# Nanobody replacements against a bacterial endonuclease domain

The target was an endonuclease domain-containing protein from Alphaproteobacteria.

Target sequence: MSRISPITRSRARELRAEMTPQERQVWAGLRDMNRAMGTHFRRQAPIGPFIADFVDYGRRLVVEIDGGQHGGSDDAARDRFLRAQGFRVLRFWNSDVTGNLDGVLQVVLEAVEAR

Starting nanobody, numbered sequentially rather than by an antibody scheme: QVQLVEYGGGSVQAGGYLRLSCVASGSISSIGSIGWYRQAPGKERELVASIFRLGLIIYADSVKGRFTISRDNAKNTVYLQMNSLKPEDTAVYYCAANLVGDFWNDYWGQGTQVTVSS

Predicted starting complex, target first:
């Protein structure tokens, strides 16, 4: 695992203070999983040069909530880096969260329970 | 504002059953999830089960197969059916609601005692 830079750590602290409404909705469910099932999801957590919306480092599981319609090369490079570090990445649109929070959380729950 | 009131606590012998009710009132349309928590003397409060708006349910590993959470929307009530009770289930049980939108507050009931004797 790459060492986390001081700039990345400082930015992670700033982002944790300004979660979006959709991120807060997802966090409610991930928090319940932490409390009930022993997962260790963290918010706005650094992985190398990137800040993930939510990560359980032990399970190497990343959950990302995306507000935009894009699949640009920046996302591809980010995903490639995360996968190279052994992470699985679950990505959802803001509209998925707003329209179907339970479905988003069900996908996460299934990933948590997979081996 | 959401108010939660728990009912159904009591004393039973091991192997017995109880059903707890959490009745919600006030601005209930803003509730995103309702959970049952418990706290035994000298221990940290722990989540037992939660139910989300569209029916997703999360259970603590320690109660899976024995406890069932359910909801009656007509009565604005969430139930916790507790079967095969064990002495280690002895605790004060609280219901709590998490609201959609700005999620900086949970709303809590006053709690109801469950005592399971061997």
């Amino acid at each position: 695992m790459s060492r986390i830079s001081p700039i990345t750590r400082s930015r992670a602290r700033e982002l944790r203070a300004e979660m979006t409404p959709q991120e807060r909705q997802v966090w409610a469910g991930l928090r319940d999983m932490n409390r009930a099932m022993g997962t260790h999801f963290r918010r706005q957590a650094p992985i190398g040069p990137f800040i993930a919306d939510f990560v359980d480092y032990g399970r190497r599981l990343v959950v990302e909530i995306d507000g935009g319609q894009h699949g640009g090369s920046d996302d591809a490079a980010r995903d490639r880096f995360l996968r190279a570090q052994g992470f699985r990445v679950l990505r959802f649109w803001n509209s998925d969260v707003t329209g179907n929070l339970d479905g988003v959380l069900q996908v996460v729950l299934e990933a948590v329970e997979a081996r | 504002q959401v108010q939660l009131v728990e009912y159904g606590g009591g004393s039973v012998q091991a192997g017995g059953y109880l059903r707890l009710s959490c009745v919600a009132s006030g601005s209930i349309s803003s509730i995103g999830s309702i959970g049952w928590y418990r706290q035994a003397p000298g221990k940290e409060r722990e989540l037992v089960a939660s139910i989300f708006r569209l029916g997703l349910i999360i259970y603590a590993d320690s109660v899976k197969g024995r406890f069932t959470i359910s909801r009656d929307n007509a009565k604005n009530t969430v139930y916790l059916q507790m079967n095969s009770l064990k002495p280690e289930d002895t605790a004060v049980y609280y219901c709590a609601a998490n609201l959609v939108g700005d999620f900086w507050n949970d709303y809590w009931g006053q709690g109801t005692q469950v005592t399971v004797s061997s």

Every structure and binding outcome described here was computed, and none was measured in an experiment.

## Round 1: p.Asn98Thr

In the binder's CDR3, p.Asn98Thr was predicted to be tolerated, scoring level with the starting design. Asn98 had only grazed the target's Ala28 and Arg31, whereas threonine formed a hydrogen bond to Arg31. That bond brought no evident benefit, and the starting design remained the baseline.

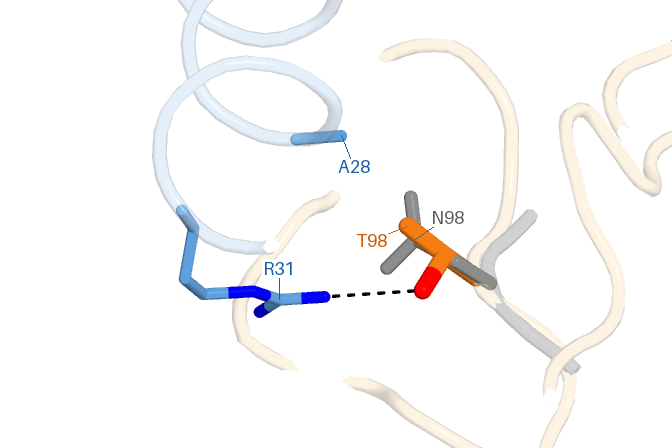
The p.Asn98Thr replacement beside target Ala28 and Arg31, with the old side chain in gray, the new one in orange and target residues in blue. Throughout, dashed lines are the polar contacts of just the one model drawn; the description keeps to bonds found in a majority of the models.

## Round 2: p.Gly55Asn

The CDR2 replacement p.Gly55Asn produced a large predicted loss and was dropped. Gly55 had hydrogen-bonded through its backbone to the target's Asp102, but the variant could not be placed reliably on the target. Glycine takes little space and permits unusual backbone angles, so adding a side chain may have crowded or distorted this turn.

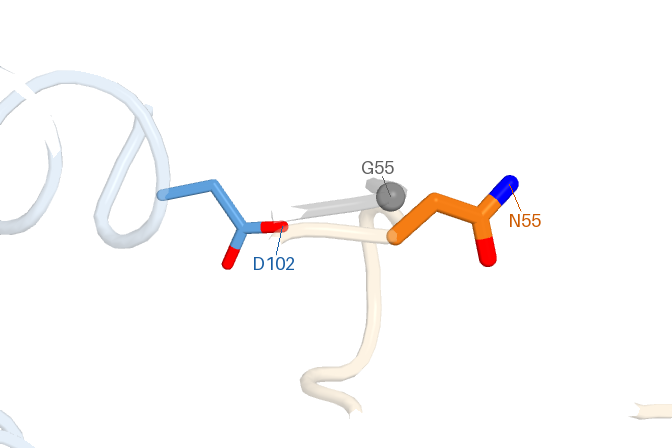
The p.Gly55Asn replacement with target Asp102.

## Round 3: p.Gly101Asp

Predicted affinity was essentially unchanged by p.Gly101Asp in CDR3. Neither residue made a lasting contact with the target, so the added negative charge apparently found no partner. The baseline kept its glycine.

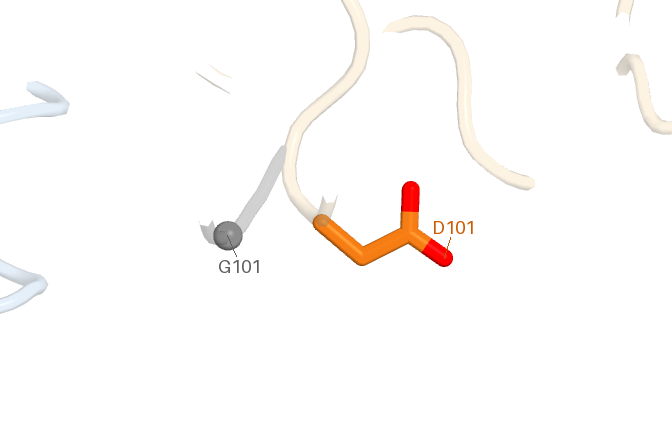
The p.Gly101Asp replacement, with no target residue near enough to draw.

## Round 4: p.Leu54Arg

With p.Leu54Arg in CDR2, predicted affinity increased, and this design became the baseline. Leu54 had packed against the target's Asp102 and hydrogen-bonded to it through the backbone. Arginine preserved both interactions and added a hydrogen bond to the backbone of target Gly99. Its long hydrocarbon stem could stand in for leucine while its polar tip reached a new partner, which probably explains the gain.

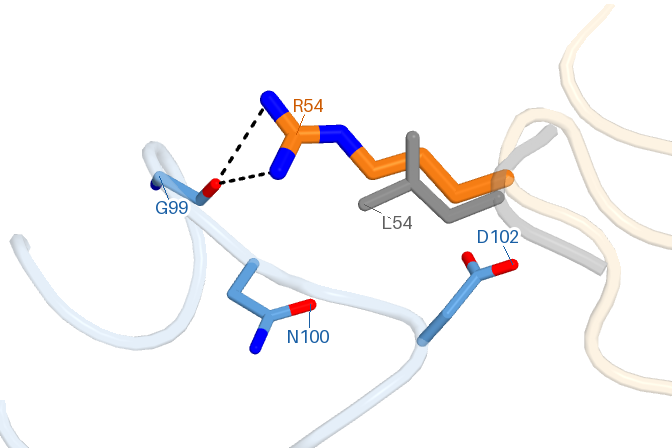
The p.Leu54Arg replacement with target Gly99, Asn100 and Asp102.

## Round 5: p.Ser50Asn

The replacement p.Ser50Asn in CDR2 was predicted to be severely damaging. Ser50 had formed a hydrogen bond with the target's Asp32, and the asparagine variant yielded no trustworthy model of the complex. Asparagine can also donate hydrogen bonds, so its greater size or different geometry was the likelier problem. Serine stayed.

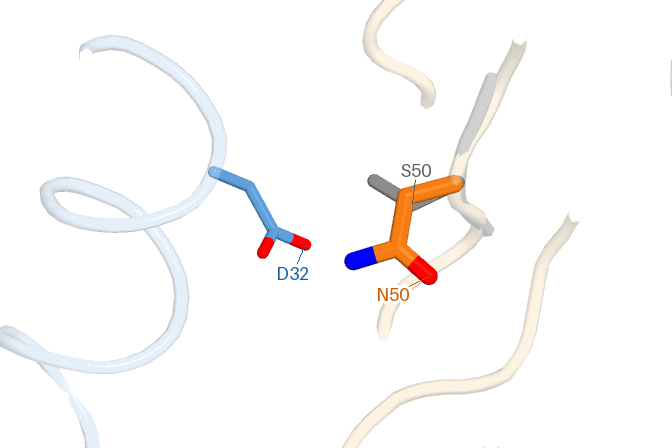
The p.Ser50Asn variant laid onto the earlier design's pose, with target Asp32.

## Round 6: p.Phe52Trp

The design carrying p.Phe52Trp in CDR2 scored above the baseline and replaced it. Phe52 had rested against the target's Gly29 and Leu105. Tryptophan kept those contacts, extended the packing to target Ala28, Asp32 and Leu101, and hydrogen-bonded to Asp32. Elsewhere, the backbone of binder Phe103 gained a hydrogen bond to target Arg31.

Glycine and alanine leave shallow space on a helix face, and the larger ring probably filled it better.

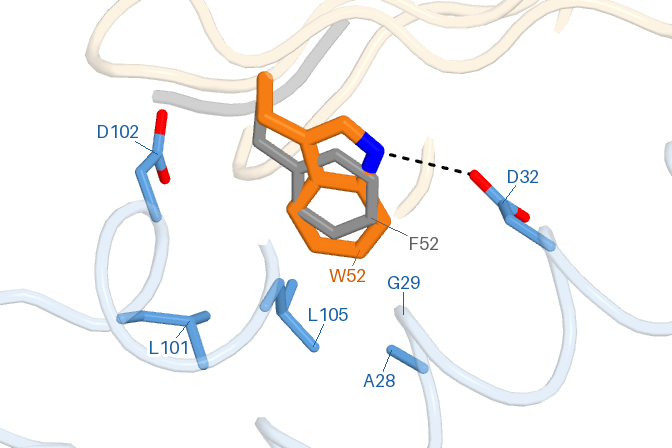
The p.Phe52Trp replacement with target Ala28, Gly29, Asp32, Leu101, Asp102 and Leu105.

## Round 7: p.Ser50Arg

Predicted affinity decreased sharply with p.Ser50Arg, which was not kept. In principle, arginine could have exchanged serine's hydrogen bond to target Asp32 for a salt bridge, but no dependable binding arrangement emerged. Together with the asparagine result, this suggested a space too tight for a larger side chain, even one of complementary charge.

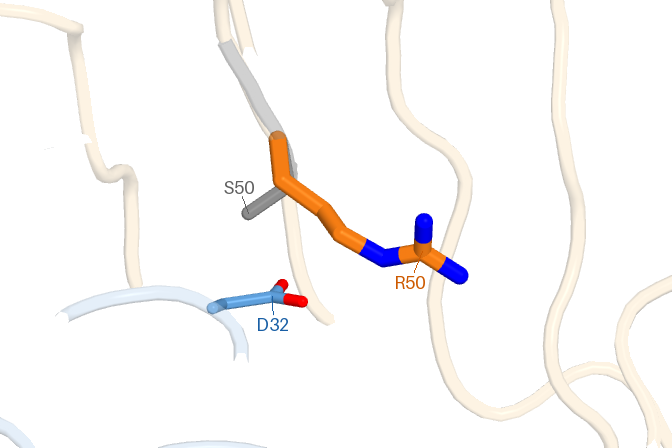
The p.Ser50Arg variant laid onto the earlier design's pose, with target Arg31 out of the drawing and Asp32 shown.

## Round 8: p.Leu56Lys

A large predicted loss followed p.Leu56Lys in CDR2, so the baseline stood. Leu56 had packed against the target's Asp102, Leu105 and Gln106, with a backbone hydrogen bond to Asp102. The lysine variant's position on the target was uncertain. Burying a charge is costly, and lysine probably made a poor substitute for leucine against this partly nonpolar patch.

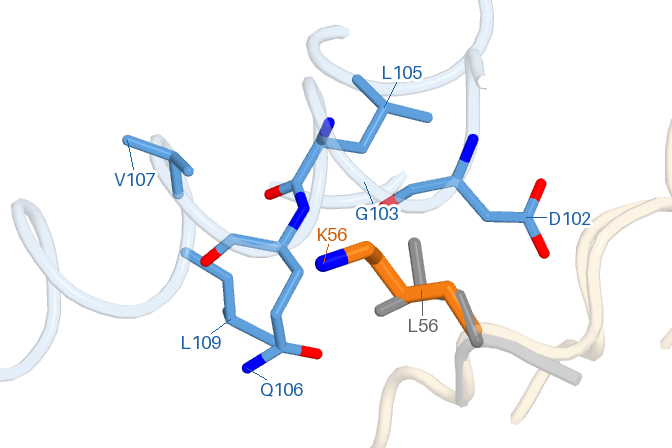
The p.Leu56Lys variant laid onto the earlier design's pose, with target Asp102, Gly103, Leu105, Gln106, Val107 and Leu109.

## Round 9: p.Leu56His

At the same position, p.Leu56His scored far below the baseline and was discarded. Again the complex could not be modelled with confidence. Histidine's flat, polar ring differs greatly from lysine's flexible chain, yet both fared badly, suggesting that the site depended on leucine's branched, hydrophobic shape.

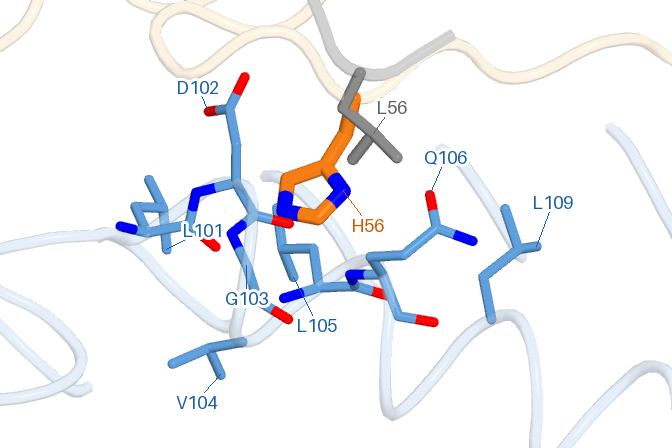
The p.Leu56His variant laid onto the earlier design's pose, with target Leu101, Asp102, Gly103, Val104, Leu105, Gln106 and Leu109.

## Round 10: p.Ile58Met

The CDR2 replacement p.Ile58Met was predicted to be damaging and was not carried forward. Ile58 had packed against the target's Met33, and methionine touched Asp32 as well. Farther away, binder Trp104 gained packing with target Arg24, while binder Phe103 lost its backbone hydrogen bond to Arg31. That lost bond, or methionine's greater flexibility, may have outweighed the added packing.

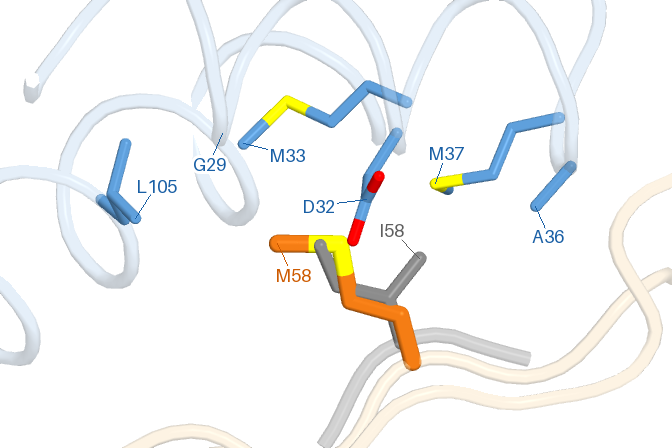
The p.Ile58Met replacement with target Gly29, Asp32, Met33, Ala36, Met37 and Leu105.

## Round 11: p.Phe103Pro

In CDR3, p.Phe103Pro brought a large predicted gain and became part of the baseline. In the preceding baseline, Phe103 had packed against the target's Arg24 and hydrogen-bonded through its backbone to Arg31. Proline retained both interactions and also packed against target Trp27 and Ala28, while binder Val100 came to rest on target Gln25.

Proline's compact ring restricts the backbone, and it may have held the loop in a shape that sat closer to the helix.

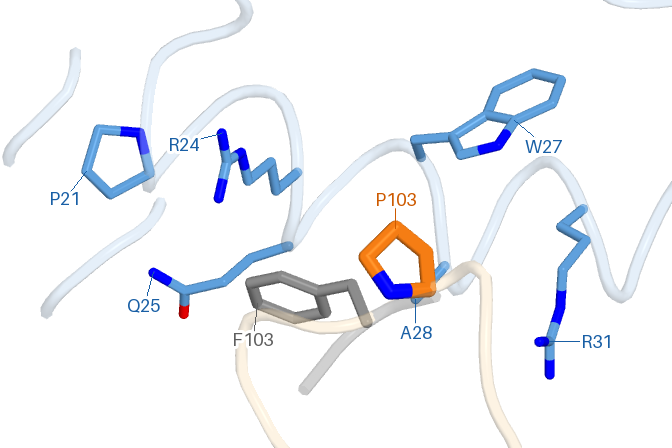
The p.Phe103Pro replacement with target Pro21, Arg24, Gln25, Trp27, Ala28 and Arg31.

## Round 12: p.Val100Thr

The CDR3 replacement p.Val100Thr was predicted to be tolerated, with no clear gain or loss. Threonine has nearly the same shape as valine and packed against the target's Gln25 just as valine had. The contact seemed indifferent to the added hydroxyl, and the baseline retained valine.

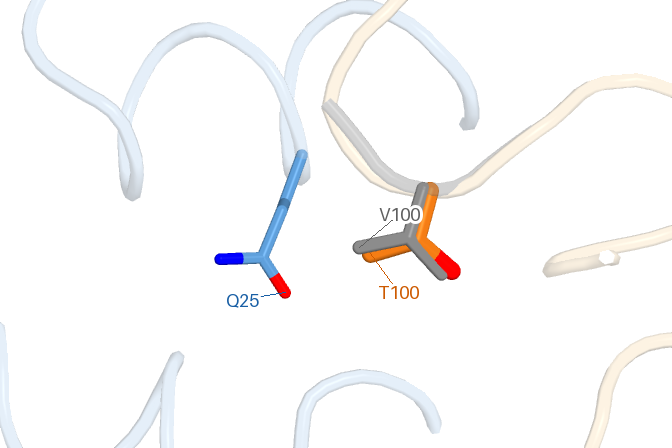
The p.Val100Thr replacement with target Gln25.

## Round 13: p.Gly101Met

Predicted affinity decreased steeply with p.Gly101Met, and glycine was kept. Binder Gly101 now brushed the target's Arg24, but methionine made no stable contact. Packing also disappeared between binder Ile58 and target Met33, binder Val100 and target Gln25, and binder Pro103 and target Trp27.

These scattered losses suggested that the loop or the whole binder had shifted. Aspartate had been tolerated here in an earlier baseline, so the cause could have been methionine itself or a less forgiving loop once Pro103 was present.

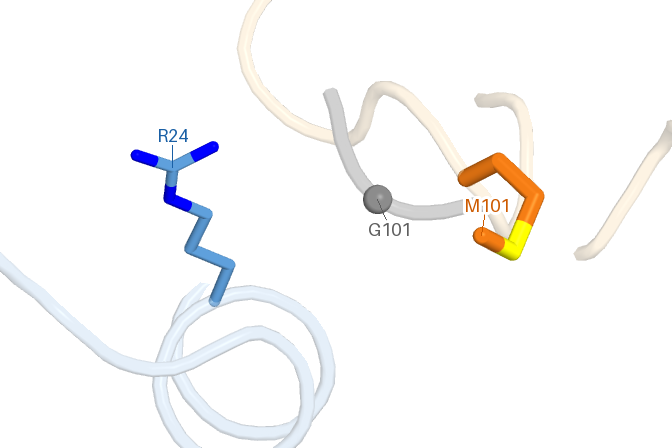
The p.Gly101Met replacement with target Arg24.

## Round 14: p.Ile57Thr

With p.Ile57Thr in CDR2, the design scored about even with the baseline, which stayed unchanged. Both residues made only glancing contact with the target's Leu109. Although its neighbors in the binder, Leu56 and Ile58, had proved sensitive, this side chain appeared to contribute little.

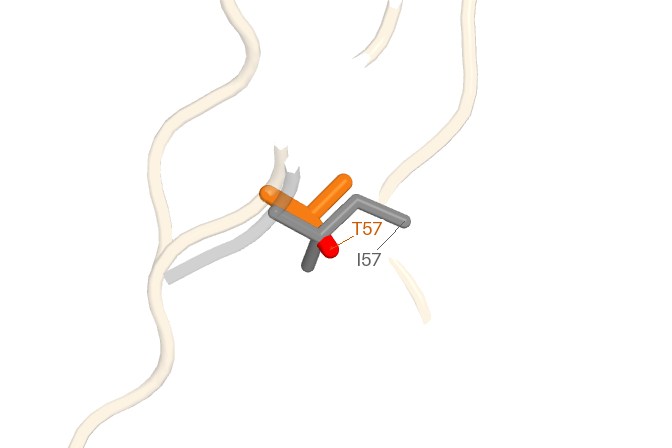
The p.Ile57Thr replacement, with no target residue near enough to draw.

## Round 15: p.Val100Ser

Predicted affinity held steady with p.Val100Ser in CDR3. The smaller serine scarcely reached the target's Gln25, against which valine had packed. Since weakening this contact cost nothing evident, it was probably a minor one. Valine remained in the baseline.

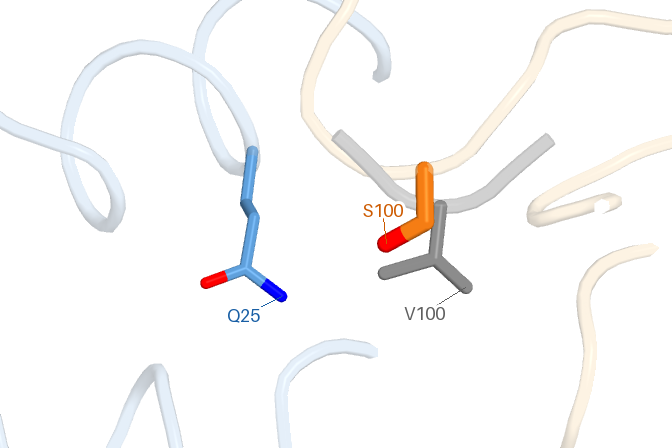
The p.Val100Ser replacement with target Gln25.

## Round 16: p.Ser50Arg

Tried on the baseline that now contained Pro103, p.Ser50Arg was again predicted to be severely damaging and was dropped. Where serine had hydrogen-bonded to target Asp32, arginine left no credible model of the complex. The change in CDR3 had apparently done nothing to make room at this position.

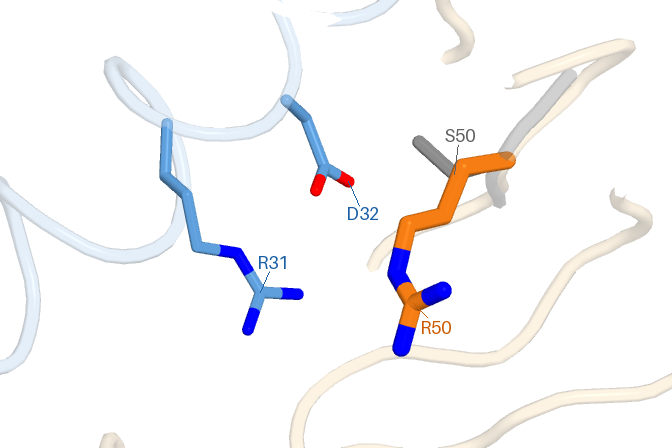
The p.Ser50Arg variant laid onto the earlier design's pose, with target Arg31 and Asp32.

## The final design

The best design carried p.Leu54Arg, p.Phe52Trp and p.Phe103Pro. It scored far above the starting nanobody, and its predicted interface was confident.

Final sequence: QVQLVEYGGGSVQAGGYLRLSCVASGSISSIGSIGWYRQAPGKERELVASIWRRGLIIYADSVKGRFTISRDNAKNTVYLQMNSLKPEDTAVYYCAANLVGDPWNDYWGQGTQVTVSS

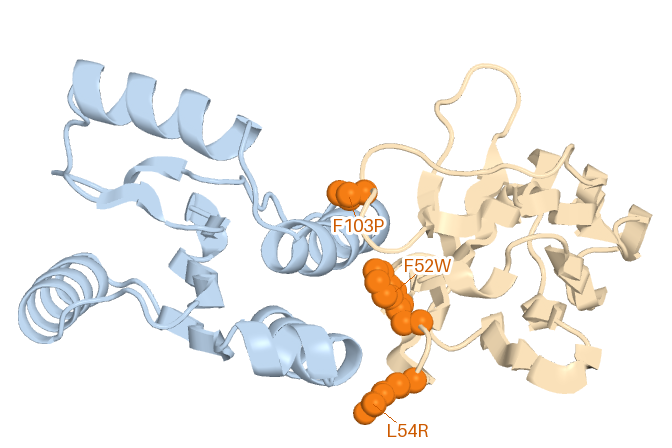
The whole final complex, with the target in pale blue, the binder in pale orange and the side chains that differ from the start as orange spheres.

## What this target wants from a binder

In CDR2, the predictions favor a large aromatic at position 52, where tryptophan covered target Ala28, Gly29, Asp32, Leu101 and Leu105. Its hydrogen bond to Asp32 was absent from the final model, so packing seems the steadier contribution. They also favor a small hydroxyl at 50 facing target Asp32, and a long hydrogen-bond donor at 54 reaching target Gly99. Binder Arg54, Gly55 and Leu56 all held target Asp102 through their backbones. Branched hydrophobic side chains suited position 56, against target Leu105 and Gln106, and position 58, against target Met33 and Met37.

In CDR3, the predictions favor proline at 103, packed against target Arg24, Trp27 and Ala28. In the final model, binder Trp104 also lay against target Met19 and Arg24, and binder Asp106 formed salt bridges with target Arg31 and Arg35. From the framework, Tyr37 hydrogen-bonded to target Arg35, Leu47 and Ala60 packed around target Ala36, and Lys64 paired with target Glu113. Apart from Pro103, these residues were never varied, so their importance is untested.

Binder positions 57, 98 and 100 accepted the small polar replacements tried, without predicted benefit. The predictions argue against larger residues at 50, asparagine in place of Gly55, charged or polar residues at 56, and methionine at 58 or 101.